The target is a T9SS type A sorting domain-containing protein from the Bacteroidota/Chlorobiota group, possibly just one domain of it. Its binding site is a patch of strands with an adjoining loop.

Target sequence: MKTAPDITYVKRKSEPIIPQTTILWQNYPNPFNPKTSIRYSIRSNLDVSIKVYDLLGKEIATLVNEKKPAGAYTVEFDASKLSSGIYFYQLQAGDFIETKKMILMR

The starting design is a 74-residue minibinder: MSEKEEAIVFLKEYLRKKRLSKKSRRIFERAIEIFEESKDYKEAALRLLKELPDASADEILAMIGGGRLGYLEQ

The two are predicted to dock like this:
Amino acid sequence: MKTAPDITYVKRKSEPIIPQTTILWQNYPNPFNPKTSIRYSIRSNLDVSIKVYDLLGKEIATLVNEKKPAGAYTVEFDASKLSSGIYFYQLQAGDFIETKKMILMR
Amino acid sequence: MSEKEEAIVFLKEYLRKKRLSKKSRRIFERAIEIFEESKDYKEAALRLLKELPDASADEILAMIGGGRLGYLEQ
């Protein structure tokens, strides 16, 4: 079996890996100071938002707000202008909504 | 109407409209009591985090963000 002429064995960066489910992961690091990464995946082409709220429910950041193809993603959150405390981040992808809590320790 | 009073109105409507488990219903009923007992919205929000350890992040955000976040439309 030769690799050069067989297209099945050629690695291609252009084809996305389609996740089986829409998922929001816990941020890492957590607690964090002042930057953290939020991983998520979406199983289809959807309108996606990730918004951050403080403990009073005030929206303090929008990290993602766009149509995105199915895939796995990471977005960085930089909280260098915020006080230590508990914050919420929420993924909305079509009808999927999930919220997680993160702890800023400045 | 104060933010605290708006939250109470929202939470009562949320309980009426949403199909909640017995656990979640008790959590939201306790949240209403916390808002009623608290001087203002900020005091209530802090108490929710301390007194409702079994509430999910989605539930807490619904309680504190309420109608502003569209939770009755879901």

All structures and changes in binding described here come from computation, not from experiment.

True or false: with Y41→D and R68→Q, the binder is predicted to bind less well than the starting design? True, predicted binding weakens. Binder Y41, in helix 3, originally rests against target L56, while loop residue R68 hydrogen-bonds to that leucine's backbone. The variant has no reliable modelled position on the target. Aspartate may be a poor neighbour for leucine, but the two replacements cannot be judged separately.

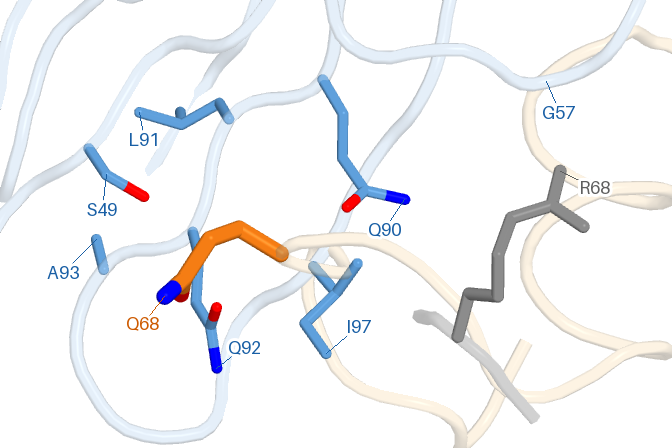
R68→Q overlaid on the earlier pose near target G57, Q90 and Q92, with the old side chain gray, the new one orange and target residues blue. In every panel, a dashed line is a polar contact in that particular model; only those that persist from model to model count as bonds in the text.

Does R68→S alone improve predicted binding, or is it a liability? It is a predicted liability. The arginine reaches the backbone of target L56, and with the much shorter serine the binder cannot be placed with confidence. That hydrogen bond may help hold this particular design in position.

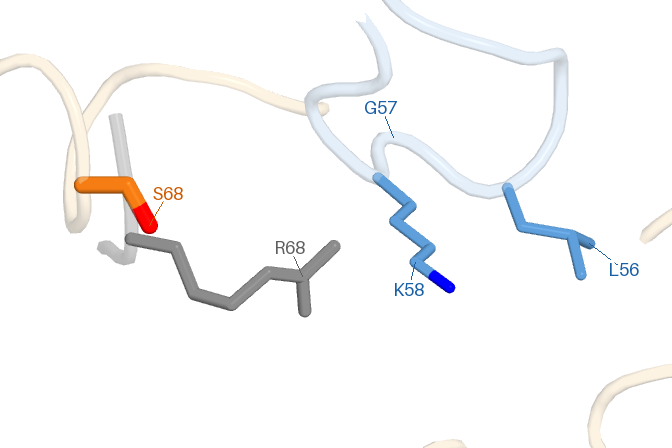
R68→S overlaid on the earlier pose, beside target L56, G57 and K58.

Is the I64→Y variant predicted to be a better binder than the start? No, it is predicted to be worse. Binder I64, in helix 4, nestles among target L55, L56, G57 and F88. No dependable complex emerges with tyrosine, whose large ring and polar hydroxyl probably fit this mostly nonpolar spot poorly.

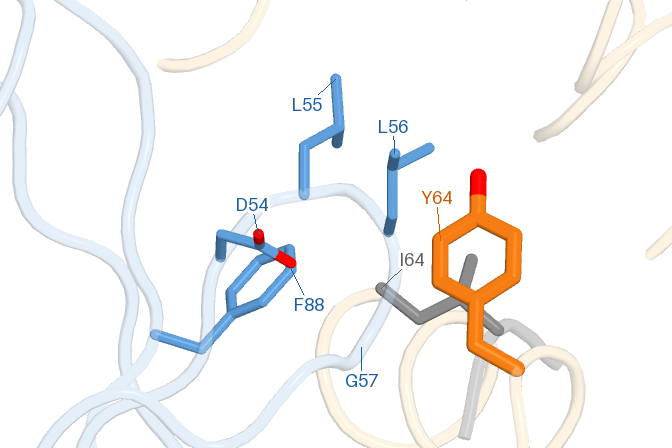
I64→Y among target L55, L56, G57 and F88.

Does the design with D58→K and Y71→A gain or lose predicted affinity? It loses affinity in the prediction. Binder D58, in helix 4, lies against target T99 and hydrogen-bonds to it, backbone included, while loop residue Y71 hydrogen-bonds to target Q90. The variant's placement is uncertain. Reversing the charge at one position or removing the ring and hydroxyl at the other could each disrupt these polar links.

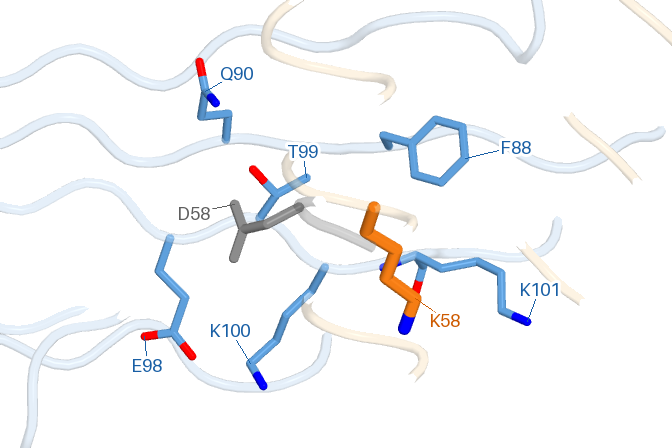
D58→K near target Q90, E98, T99 and K100.

True or false: with L61→G, the binder is expected to hold the target less well than the start does? True, it is expected to bind less well. Binder L61 extends from helix 4 onto target Y53 and T99, and the glycine variant finds no convincing position. Glycine removes the contacting side chain and tends to loosen helices, and either effect could contribute.

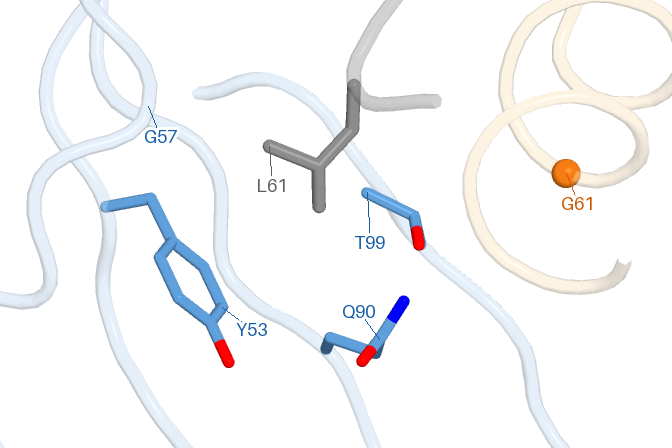
L61→G overlaid on the earlier pose, with target Y53, Q90 and T99.

Do I27→L and D58→N improve predicted binding, or are they a liability? They improve it, and this becomes the best design so far. Binder position 27, in helix 2, has no lasting contact with the target in either form. At 58, asparagine gives up the bond to the backbone of target T99, but still touches and hydrogen-bonds to that residue and adds a bond to target Q90. An amide both donates and accepts hydrogen bonds, which may suit these neighbours, although an indirect contribution from L27 cannot be excluded.

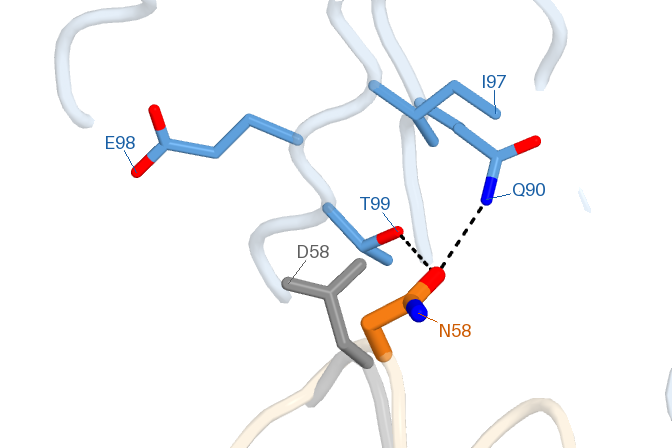
D58→N with target Q90, I97, E98 and T99.

Is the design that adds I64→L predicted to be the better binder? No, it is predicted to be worse. Isoleucine here touches target L55, G57 and F88, whereas leucine keeps only F88. The binder also shifts, losing the hydrogen bonds from its N58 to target Q90 and its R68 to target L56, along with the contact between its L69 and target Y53. Since the two side chains are equal in size, the position of the branch appears to matter.

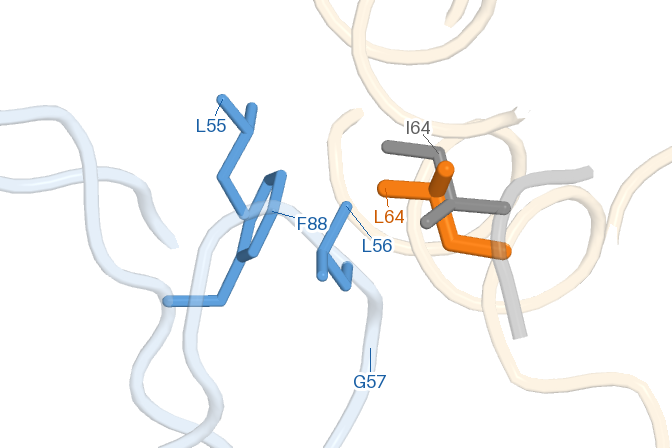
I64→L beside target L55, L56, G57 and F88.

Is predicted affinity gained or lost with Y41→L, A62→V and R68→S? It is gained, and all three replacements are carried forward. Binder L41 only grazes target L56, where tyrosine made fuller contact. Position 62, in helix 4, has no consistent target partner before or after, and S68 gives up arginine's bond to the L56 backbone with nothing steady in exchange. These contacts do not explain the gain. R68→S was unfavorable alone in the starting design, so its cost is either outweighed or absent in this setting.

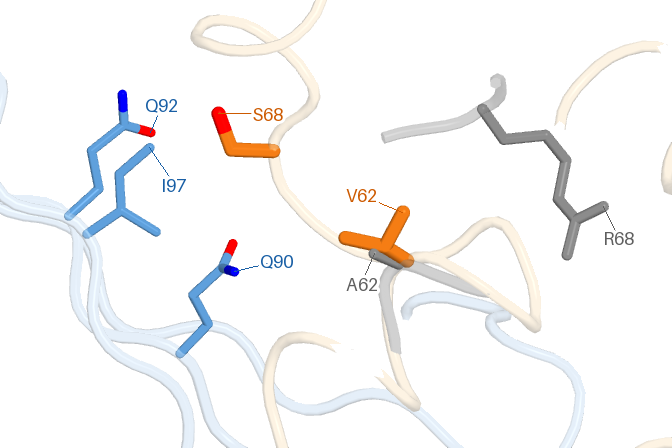
R68→S and A62→V near target Q90, Q92 and I97, with the old binder overlaid on the new pose.

True or false: with L41→A, A57→G and L61→K, predicted binding falls below that of the best design so far? True, and by a wide margin. Binder L41 skims target L56, A57 in helix 4 sits against target T99 and K100, and L61 covers target Y53, F88 and T99. The variant yields no trustworthy complex. A charge placed against the aromatic rings and a flexible glycine in the helix are both plausible causes.

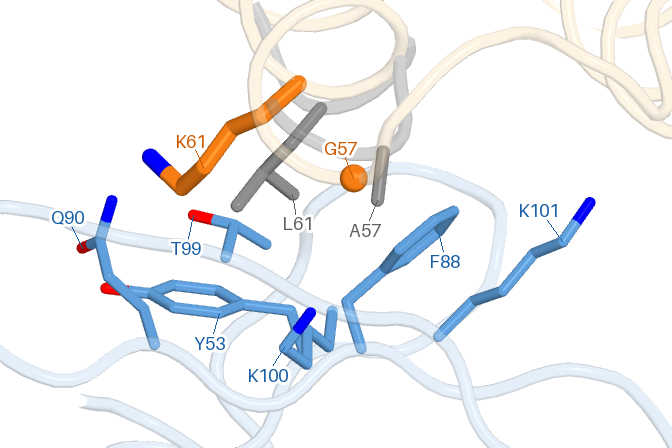
L61→K and A57→G with target Y53, F88, T99 and K100.

Do L49→Y, I60→W and G66→L improve modelled binding, or are they a liability? They are a large predicted liability. Binder L49, in helix 3, lightly brushes target L55, I86, F88 and K101. Its I60, in helix 4, leans on target F88, and its loop residue G66 has no regular partner. With all three enlarged, the binder's position is unresolved. Crowding around F88 is one possibility, but no single replacement can be blamed.

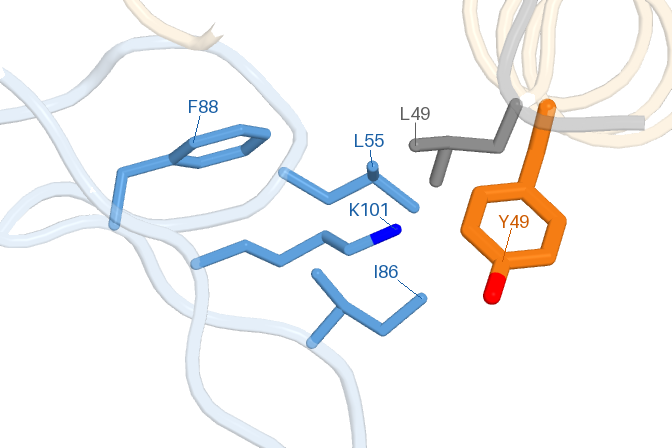
L49→Y overlaid on the earlier pose, near target L55, I86, F88 and K101.

Is the design with K42→R, I60→A and L61→F predicted to be the better binder? No, it is predicted to be far worse. Each position keeps its target partners: 42 grazes L56, 60 meets F88, and 61 meets Y53, F88 and T99. Elsewhere, however, binder A57 loses contact with target T99, and binder N58 loses its bond to target Q90. Shrinking one side chain while enlarging the next may alter how helix 4 sits, so keeping the same partners need not mean keeping the same fit.

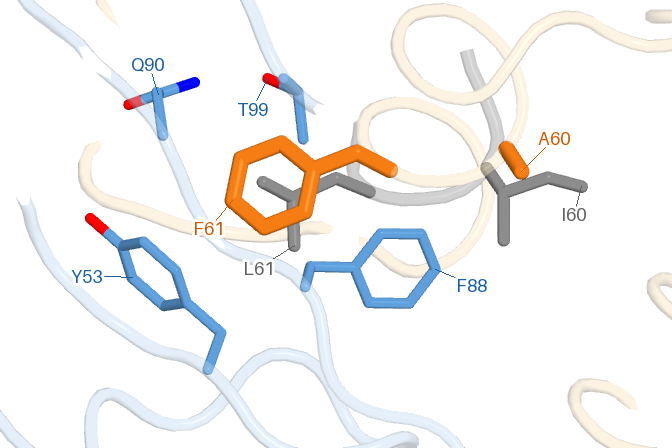
L61→F and I60→A against target Y53, F88, Q90 and T99.

Does the G67→Y variant gain or lose predicted affinity? Neither; predicted affinity is about the same, and the replacement is not kept. This binder loop position makes no persistent target contact as glycine or as tyrosine, which may be why it tolerates the ring. Binder I64 loses its contact with target F88, at no evident overall cost.

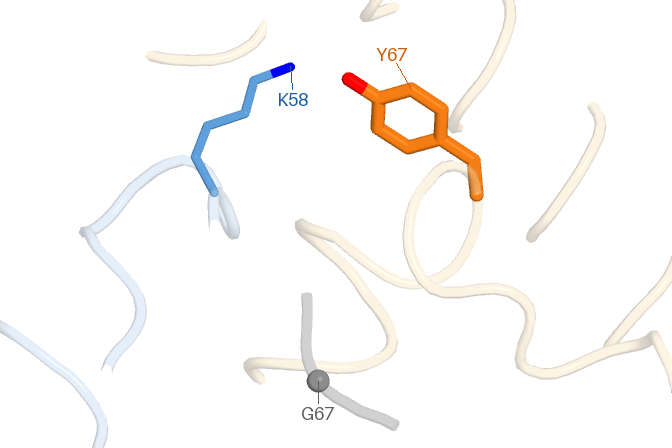
G67→Y near target K58, with the old binder overlaid on the new pose.

True or false: with K42→E, the binder is predicted to bind less well than the best design so far? False; it is predicted to bind better, and the replacement is carried forward. Lysine and glutamate at this helix 3 position both make only glancing contact with target L56, while binder L61 newly reaches target Q90. The target sequence has more basic than acidic residues, so a negative charge may help at a distance, but the contacts at 42 do not explain the gain.

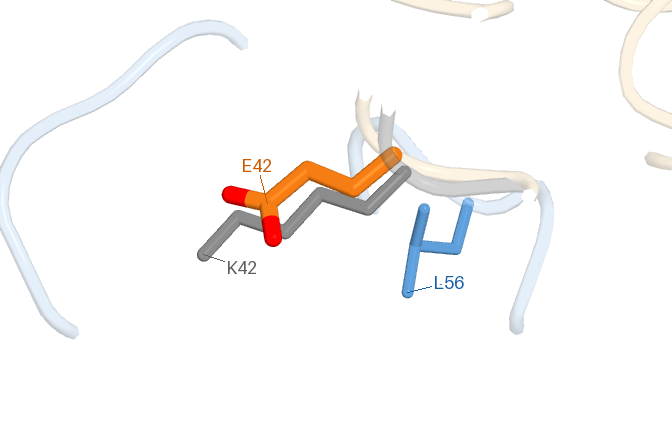
K42→E beside target L56.

Do E42→S, A45→I and G66→P improve predicted binding, or are they a liability? They are a severe liability in the prediction. Binder E42 skims target L56, A45 in helix 3 fits against target L55, and G66 now lies just within reach of target Y53 and G57. No reliable arrangement is found for the variant. Isoleucine could crowd L55, proline could constrain the loop, and the negative charge at 42 is gone, but these effects cannot be separated.

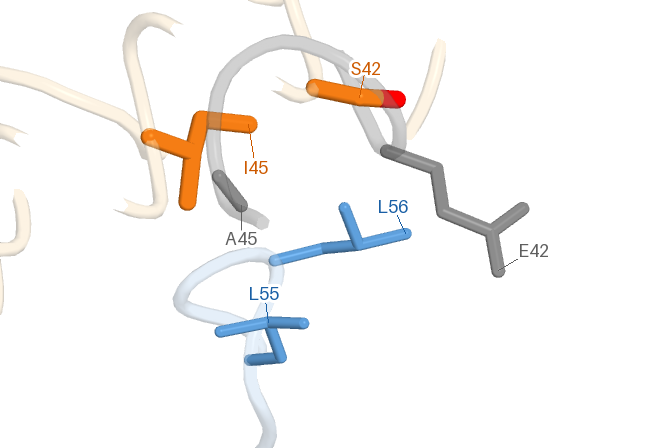
A45→I and E42→S next to target L55 and L56.

Is the design with L61→I and G66→L predicted to be the better binder? No, it is predicted to be much worse. Binder L61 spans target Y53, F88, Q90 and T99, and G66 brushes target Y53 and G57. The variant cannot be confidently positioned. Isoleucine branches closer to the backbone and may not match leucine's reach, or the loop may lack room for a side chain at 66.

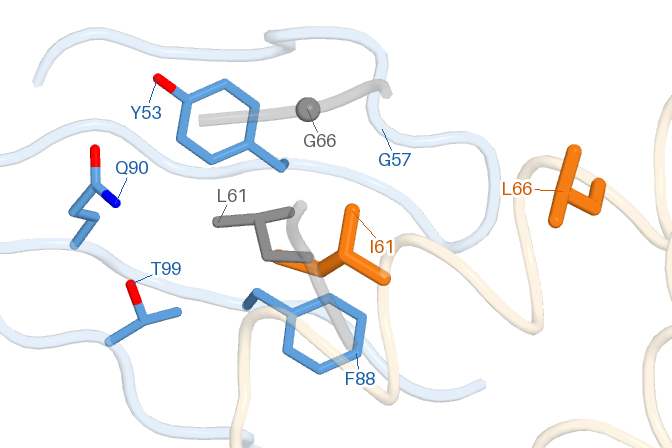
L61→I and G66→L with target Y53, G57, F88, Q90 and T99.

With L61→T alone, does the binder gain or lose predicted affinity? It loses a great deal. Leucine's contacts with target Y53, F88, Q90 and T99 give way to an uncertain complex. Threonine is shorter and more polar, so it probably cannot cover the same surface. This fits the other replacements at 61, which suggest that both nonpolar character and shape count.

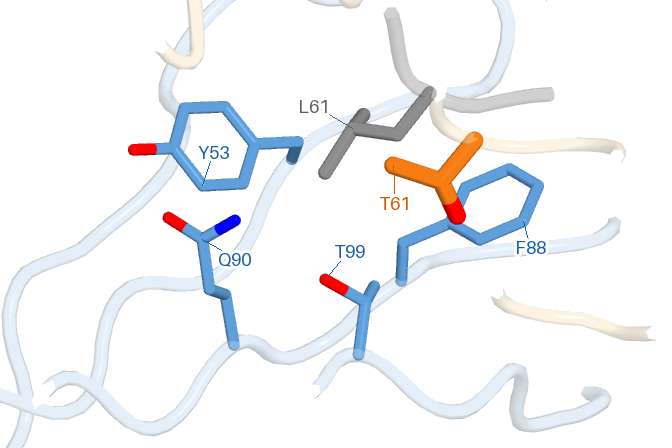
L61→T among target Y53, F88, Q90 and T99.

True or false: with L49→R, G66→A and S68→R, the binder is expected to fall short of the best design so far? True, predicted binding is far weaker. Before these replacements, binder L49 rests on target L55 and I86, G66 grazes target Y53 and G57, and the backbone of S68 hydrogen-bonds to target Q90. Afterwards there is no dependable pose. Arginine at 49 would bring charge to a nonpolar patch, a plausible cost, although the loop replacements may share the blame.

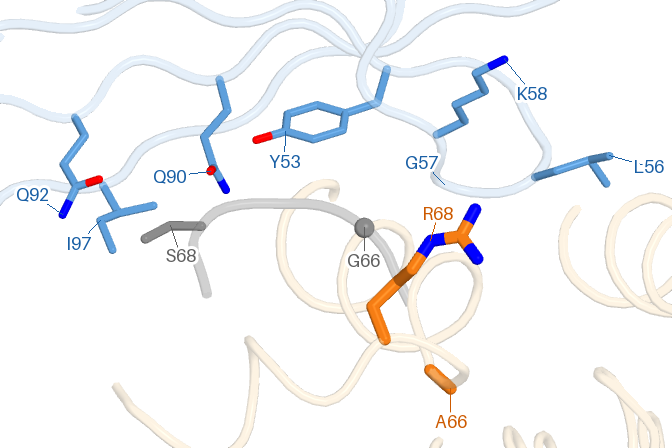
S68→R and G66→A overlaid on the earlier pose, near target Y53, G57, Q90 and Q92.

The best design overall carries I27→L, Y41→L, K42→E, D58→N, A62→V and R68→S. It is predicted to bind far better than the start, and its interface is modelled with confidence.

Final sequence: MSEKEEAIVFLKEYLRKKRLSKKSRRLFERAIEIFEESKDLEEAALRLLKELPDASANEILVMIGGGSLGYLEQ

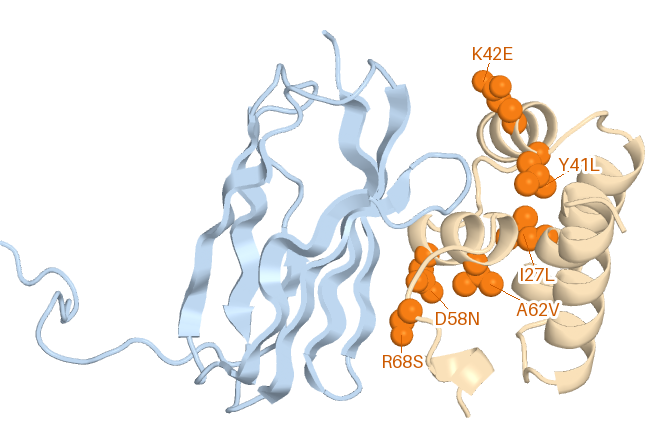
The whole final complex, with the target pale blue, the binder pale orange and the side chains that differ from the start as orange spheres.

The predictions favor a binder whose helix 4 lays closely fitted nonpolar side chains across target Y53, F88 and the L55–G57 loop. Leucine at binder position 61 and isoleucine at 64 have the clearest support, from single replacements. Binder A57 and I60 complete that face, while A45, L46 and L49 in helix 3 cover target L55, though none of these is tested alone. At the polar edge, the favored design has an amide at 58 bonding to target Q90 and T99, and a backbone bond from S68 to Q90. Glutamate is preferred to lysine at binder position 42.

The predictions argue against shrinking binder L61 or making it polar, and against enlarging or reshaping I64. More tentatively, because the evidence comes from combined replacements, they also disfavor extra bulk at 45, bulk or charge at 49, resizing I60 and replacing G66.